Biochemist: The target is a winged helix-turn-helix from Halomonas: MKKRFVAPLTEPEQQTLTSAYHHGEKRALRRRAHAILLSDQGHTINQISEILQVRRDAVSRWFKQWEVSGFDGLIHSRPSVTKRTGDGNGHTSV

The starting binder is a nanobody, numbered sequentially along its chain: QVQLQESGGGLVQAGGSLRLSCAASGRTGDPILMAWFRQTPGKEREFVAAISMRSDFTLYADSVKGRLTISRGNAKNTVSLQMNVLKPDDTAVYYCAAIFSYNGKREVYWGQGTQVTVSS

Computed backbone of the complex, before any changes:
Amino acid sequence: MKKRFVAPLTEPEQQTLTSAYHHGEKRALRRRAHAILLSDQGHTINQISEILQVRRDAVSRWFKQWEVSGFDGLIHSRPSVTKRTGDGNGHTSV
Amino acid sequence: QVQLQESGGGLVQAGGSLRLSCAASGRTGDPILMAWFRQTPGKEREFVAAISMRSDFTLYADSVKGRLTISRGNAKNTVSLQMNVLKPDDTAVYYCAAIFSYNGKREVYWGQGTQVTVSS
Repeated sequence: MKKRFVAPLTEPEQQTLTSAYHHGEKRALRRRAHAILLSDQGHTINQISEILQVRRDAVSRWFKQWEVSGFDGLIHSRPSVTKRTGDGNGHTSV
Repeated sequence: QVQLQESGGGLVQAGGSLRLSCAASGRTGDPILMAWFRQTPGKEREFVAAISMRSDFTLYADSVKGRLTISRGNAKNTVSLQMNVLKPDDTAVYYCAAIFSYNGKREVYWGQGTQVTVSS
């Protein structure tokens, strides 16, 4: 299977995503922004899934929504499904 | 070619207010995101606020939250930054940026900046 990364980020995208990761009001936005930044830094979907403790299909969906809609794809994305085993949290988080 | 024009900068006393405006022109099509950044001499440009032009979702840096408000302007492809309770630390050149999505590619344009100076 081909390894998938986001397209290289422009400077304003990188800075805005960095701010969303550090300062976004909702945890979901912070996680999704972090995922995009990790991909730009060369991390695979599998690595991002492990780092963030989310399902690989959620990461893949975020990449697609980012590519299609930019920030709106991260703000209006469906809630992630947290991995049941190995993450230590097991419950609702947005 | 797309051009962004900022306006509304100036000198104001601490505690005062300013309203910055930015208009994008020069091409058909709408930006997907417009944002404000600021820069002081010798420092890197920092994010201030962004608004999605599709959904009006806003995002703010923690340092300006509750004091600065980004919103759509009255004209097409225009945004404003209402700046209240200004502090000397808000002194900077404020830049507008607009991001377009075109055939799956992101294109970014910057304004030339407008100076905001807050005196004590």

Structural biologist: All the structures and outcomes here are computed predictions, and none has been tested experimentally.

Biochemist: The binder's V108, in CDR3, rests against the target's T10 and P12. Would the binder bind better or worse after V108T?

Structural biologist: Neither, it is predicted to be similar. Threonine still packs there and adds a hydrogen bond to T10. It has nearly valine's shape, and its hydroxyl probably gains about as much as it costs to take out of water. The starting sequence remains the working design.

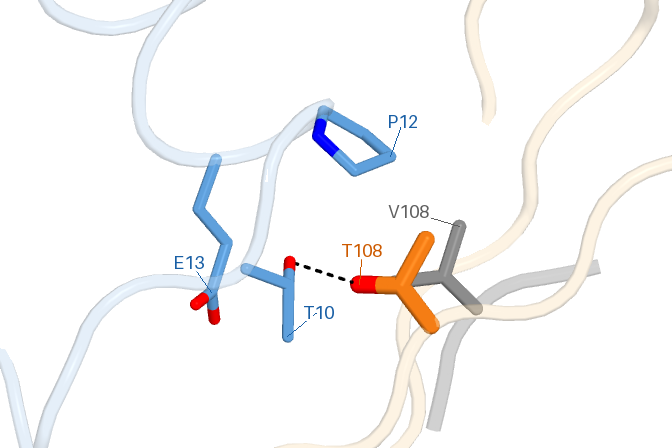
V108T beside the target's T10, P12 and E13, with the old side chain gray, the new one orange and target residues blue. Here and below, any dashes link polar atoms that lie close in one sampled model; the text counts only contacts that most of the models share.

Biochemist: In CDR2, F57 packs against the target's L29 and I75. Does F57M raise, lower or preserve binding?

Structural biologist: It is predicted to preserve it. Methionine reaches the same residues, so a flexible hydrophobic chain seems able to stand in for the ring. With nothing gained, F57 stays.

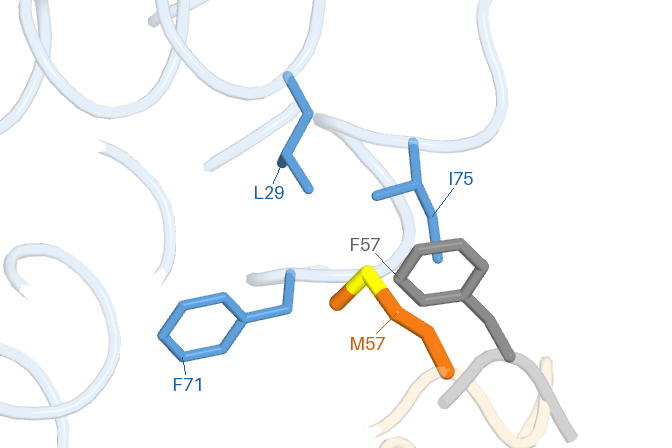
F57M with the target's L29, F71 and I75.

Biochemist: Back at V108, against the target's T10 and P12, how would you characterise the impact of V108I on the bound state?

Structural biologist: The modelled bound state is destabilised. Isoleucine leaves T10 and P12 for the target's E13, while the binder's R106 stops packing on E13. New contacts from the binder's R54 and S101 do not compensate. Since threonine is tolerated, the extra length is the likely problem, and V108 is kept.

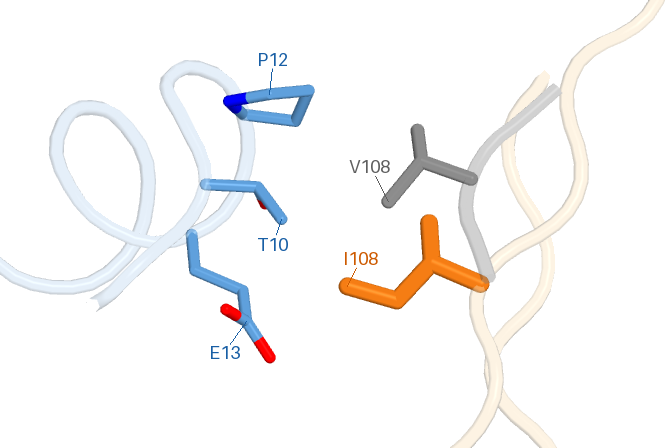
V108I with the target's T10, P12 and E13.

Biochemist: S55, in CDR2, hydrogen-bonds to the target's D72. Does S55L hurt binding?

Structural biologist: No, it is predicted to help. Leucine bonds to D72 through its backbone and lays its side chain against D72 and the target's I75. The framework's R45 also gains a salt bridge to the target's E11. The benefit probably comes from covering hydrophobic surface while keeping a polar link to D72. S55L joins the working design.

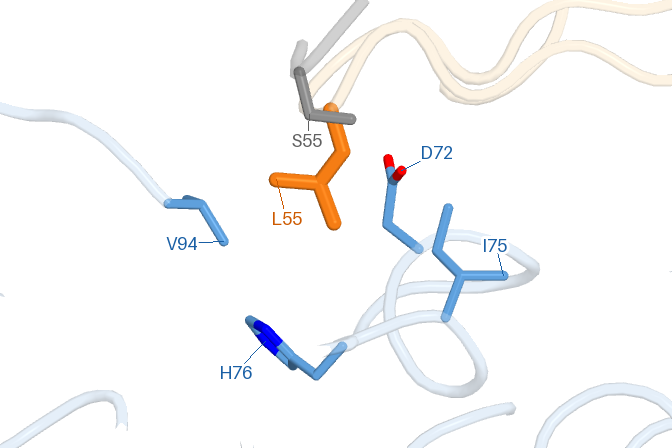
S55L with the target's D72, I75, H76 and V94.

Biochemist: S52, in the same loop, also hydrogen-bonds to the target's D72. Is binding better or worse after S52R?

Structural biologist: Much worse, by the prediction. The binder no longer settles into a reliable pose, so there are no new contacts to interpret. Arginine might seem a natural partner for aspartate, but it is probably far too long for the space serine occupies. S52 stays.

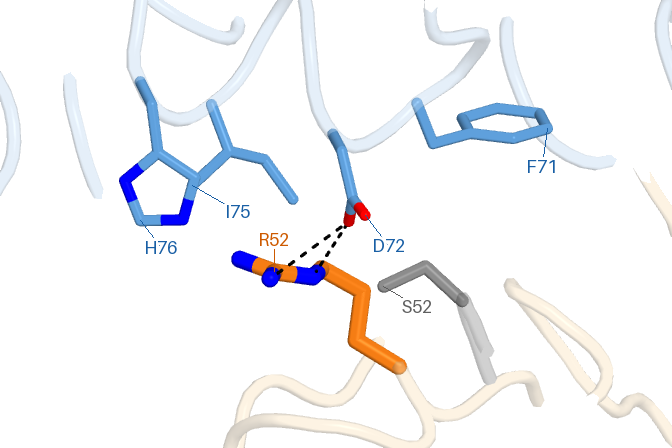
S52R with the target's F71, D72, I75 and H76.

Biochemist: The binder's new L55 touches the target's D72 and I75, with a backbone hydrogen bond to D72. Does L55P raise, lower or preserve binding?

Structural biologist: It lowers predicted binding sharply. Proline holds no consistent contact with the target. It lacks the backbone NH that can donate to an aspartate, and its ring may also distort the loop. Leucine is retained.

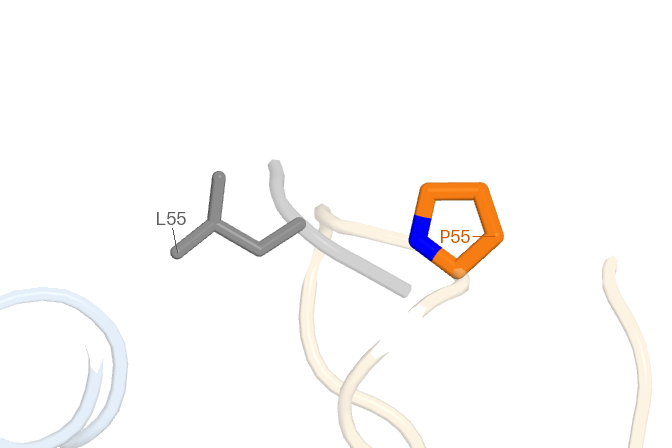
L55P, with the earlier binder superimposed on the new pose.

Biochemist: A50, in CDR2, sits against the target's T16. What does A50L do to the bound state?

Structural biologist: It destabilises it in the model. Leucine touches T16 and reaches the target's F71, but the binder's R45, D62 and I99 lose their links to the target's E11, H23 and P12, respectively. The binder's E44 also ends up near E11, pairing like charges. The larger side chain seems to push the binder out of register, so alanine stays.

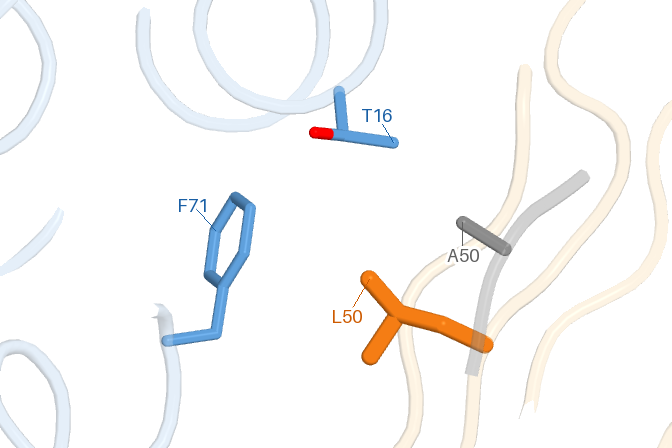
A50L with the target's T16 and F71.

Biochemist: I32, in CDR1, only grazes the target's G70 and D72. Does I32V hurt binding?

Structural biologist: Yes, it is predicted to hurt. Valine makes no lasting target contact, and the binder's R106 loses its hydrogen bonds to the backbone of the target's W66 and E67. Isoleucine may help hold the neighbouring loops in position, which would matter more than its own faint contact. It is kept.

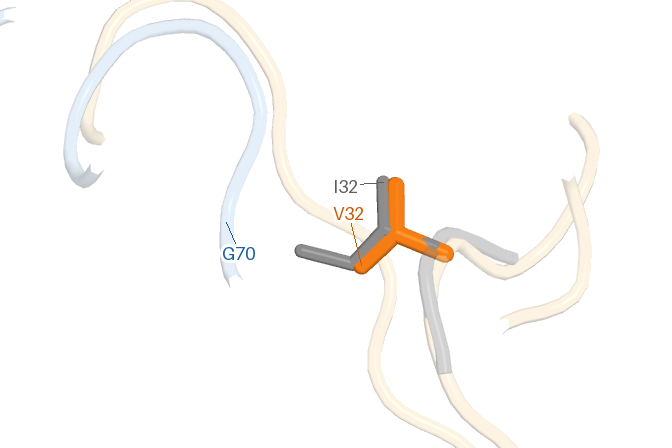
I32V with the target's G70.

Biochemist: Returning to the binder's S52 and its hydrogen bond to the target's D72, would binding be better or worse after S52G?

Structural biologist: Worse, apparently, going by the model. Glycine loses hold of the target, and although the binder's R54 now packs on D72, its F47 comes away from the target's T16. Removing the hydroxyl removes the bond and may loosen the loop too. Serine remains.

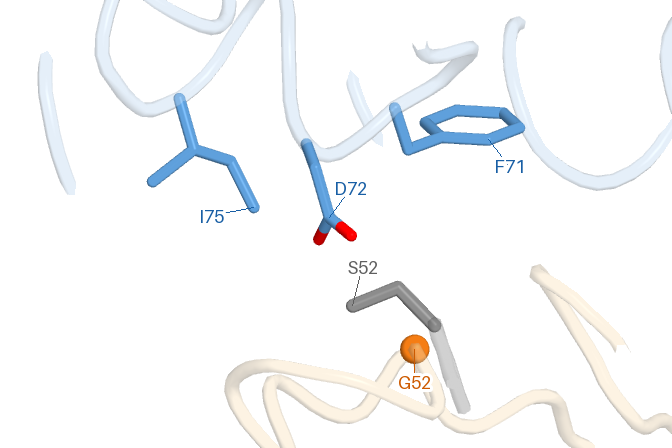
S52G with the target's F71, D72 and I75.

Biochemist: The binder's F57 lies on the target's L29 and I75. Does F57W raise, lower or preserve binding?

Structural biologist: The prediction is that it lowers it. Tryptophan keeps I75 but trades L29 for the target's F71 and a hydrogen bond to D72. Further away, the binder's I99 leaves the target's P12 and E13, and the R45 salt bridge breaks. The double ring probably fits only by shifting the whole binder, and it is not adopted.

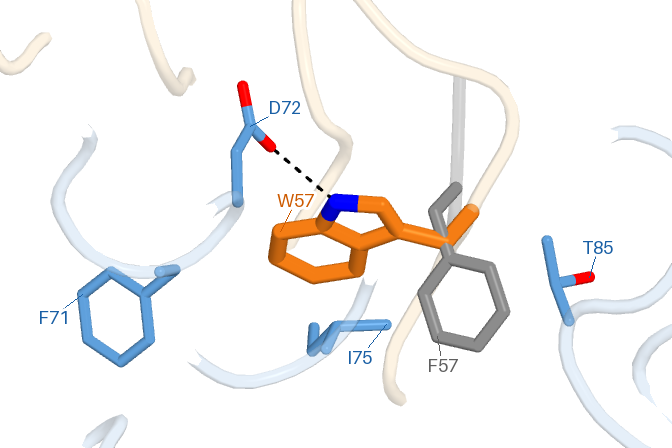
F57W with the target's F71, D72, I75 and T85, the earlier binder superimposed on the new pose.

Biochemist: L33, in CDR1, packs against the target's T16 and F71. How does L33F affect the bound state?

Structural biologist: The computed bound state is destabilised. Phenylalanine keeps F71 but loses T16. The binder's R106 gains contacts with the target's W66 and E67, yet I99 and R45 again lose their partners. As with A50L, added bulk near T16 appears to unseat the rest of the interface. L33 stays.

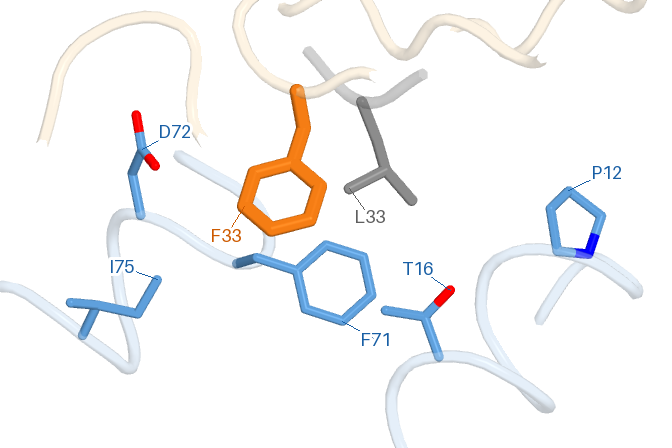
L33F with the target's P12, T16, F71, D72 and I75.

Biochemist: Does S52Y, replacing the binder's serine that bonds to the target's D72, hurt binding?

Structural biologist: Yes, the predicted loss is large. Tyrosine gives up D72, hydrogen-bonding to the target's T16 and packing on T16 and F71. The binder's F47 and R106 lose packing on the target's S19 and E13. The ring probably carries the hydroxyl too far out to do serine's job, so the working design is unchanged.

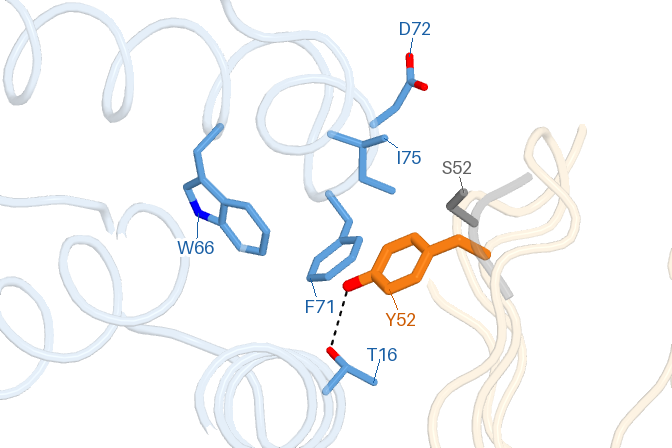
S52Y with the target's T16, W66, F71, D72 and I75.

Biochemist: With the binder's F57 still on the target's L29 and I75, would binding be better or worse after F57Y?

Structural biologist: Better, in the prediction. Tyrosine keeps L29 and I75, adds the target's F71 and hydrogen-bonds to the backbone of E25, though the binder's F47 slips off T16. It seems to preserve the hydrophobic fit that phenylalanine and methionine share while adding a polar anchor, without tryptophan's width. F57Y is carried forward alongside S55L.

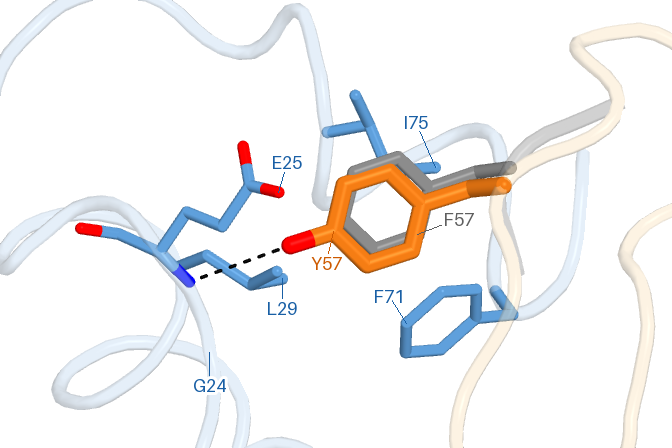
F57Y with the target's G24, E25, L29, F71 and I75.

Biochemist: The binder's I32 brushes the target's G70 and D72. Does I32S raise, lower or preserve binding?

Structural biologist: It is predicted to lower it greatly. Serine still skims D72, but the binder's R54 loses its backbone hydrogen bond to that residue. The direct contacts hardly explain so large a drop. Taken with I32V, it suggests that isoleucine's hydrophobic bulk supports the binding loops, and I32 stays.

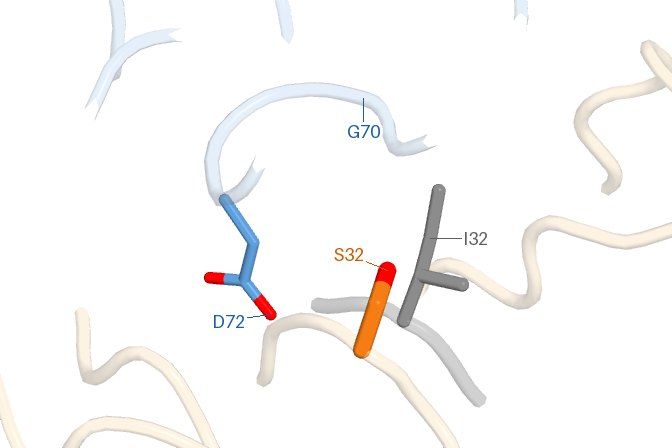
I32S with the target's G70 and D72.

Biochemist: I99, in CDR3, packs on the target's P12 and E13. How would you characterise the impact of I99V on the bound state?

Structural biologist: The bound state is stabilised in the model. Valine keeps the same partners, while the binder's L33 gains contact with E13 and its W110 with the target's E11. Trimming a carbon may let this target helix settle closer to the binder. I99V enters the working design.

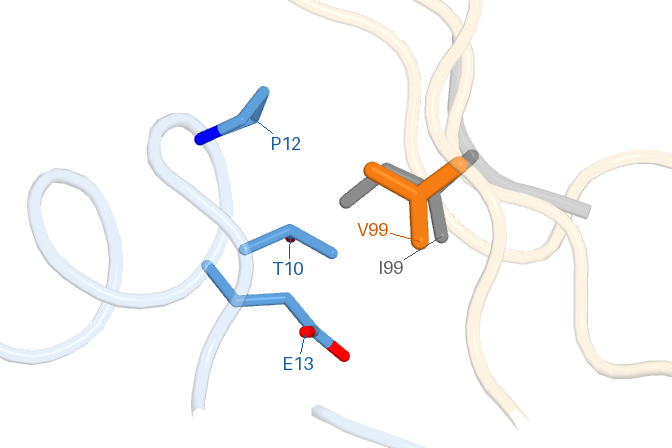
I99V with the target's T10, P12 and E13.

Biochemist: The binder's S52 still hydrogen-bonds to the target's D72. Does S52T hurt binding?

Structural biologist: No, predicted binding is essentially unchanged. Threonine keeps the bond and packs on the target's F71 and D72, while the binder's R54 and L55 lose some packing. Given the arginine, glycine and tyrosine variants, a hydroxyl on a short side chain looks like the requirement. Serine is left in place.

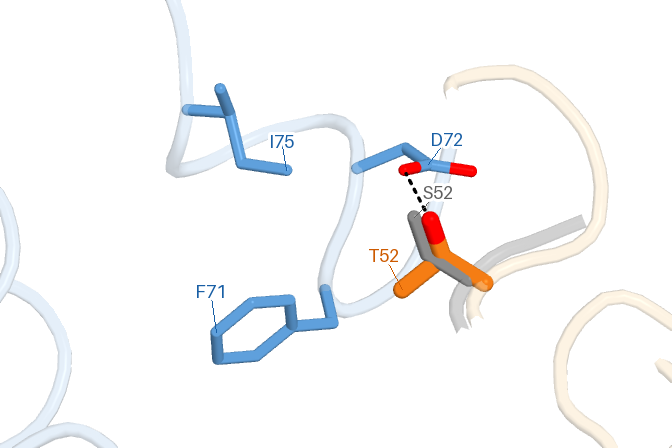
S52T with the target's F71, D72 and I75.

Biochemist: R54, in CDR2, packs on the target's D72 and hydrogen-bonds to it through the backbone. Would binding be better or worse after R54H?

Structural biologist: Neither, the model has it about the same. Histidine loses the packing but keeps the backbone bond, which suggests that the main chain matters more here than arginine's charge. R54 is retained.

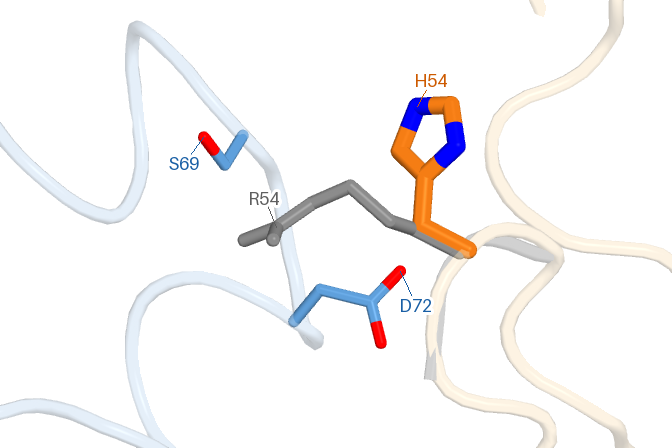
R54H with the target's S69 and D72.

Biochemist: L59, in CDR2, touches the target's T16, S19, A20 and F71. Does L59V raise, lower or preserve binding?

Structural biologist: It is expected to preserve it. Valine keeps T16 and S19 but no longer reaches A20 or F71. The binder's A50 also loses T16, and its Y60 loses a backbone hydrogen bond to S19. The contacts do not explain why this costs so little. L59 stays.

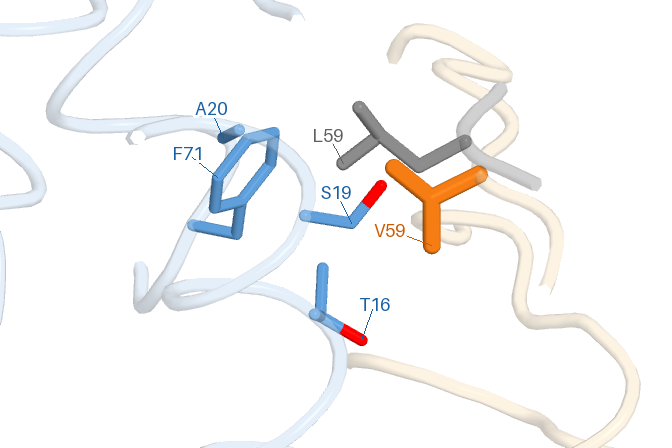
L59V with the target's T16, S19, A20 and F71.

Biochemist: Which design comes out best overall?

Structural biologist: The one with S55L + F57Y + I99V, which has a confidently modelled interface and is predicted to bind far better than the start: QVQLQESGGGLVQAGGSLRLSCAASGRTGDPILMAWFRQTPGKEREFVAAISMRLDYTLYADSVKGRLTISRGNAKNTVSLQMNVLKPDDTAVYYCAAVFSYNGKREVYWGQGTQVTVSS

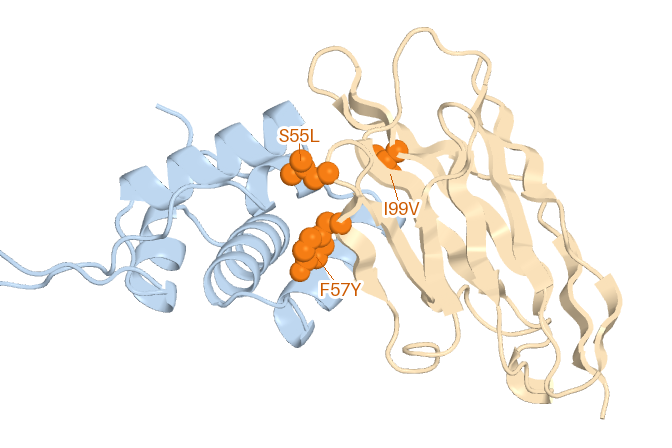
The final complex, with the target pale blue, the binder pale orange and the side chains that differ from the start shown as orange spheres.

Biochemist: So what does this target want from a binder?

Structural biologist: The predictions favor a CDR2 that holds the target's D72 through a small hydroxyl side chain at 52 and backbone hydrogen bonds at 54 and 55. Next to that, they favor leucine at 55 and tyrosine at 57 covering the target's I75, with the tyrosine also reaching L29, F71 and the backbone of E25.

Along the target's helix from E11 to A20, they favor modest side chains: leucine at binder position 33, alanine at 50, leucine or valine at 59, valine at 99, and valine or threonine at 108. The binder's F37, F47 and W110 add framework packing, and its R45 and R106 pair with the target's E11 and E13, though none of these is varied.

The things to avoid, on these predictions, are extra bulk at 33, 50 or 108, glycine or a large residue at 52, proline at 55, tryptophan at 57, and shrinking I32, however little of the target it touches.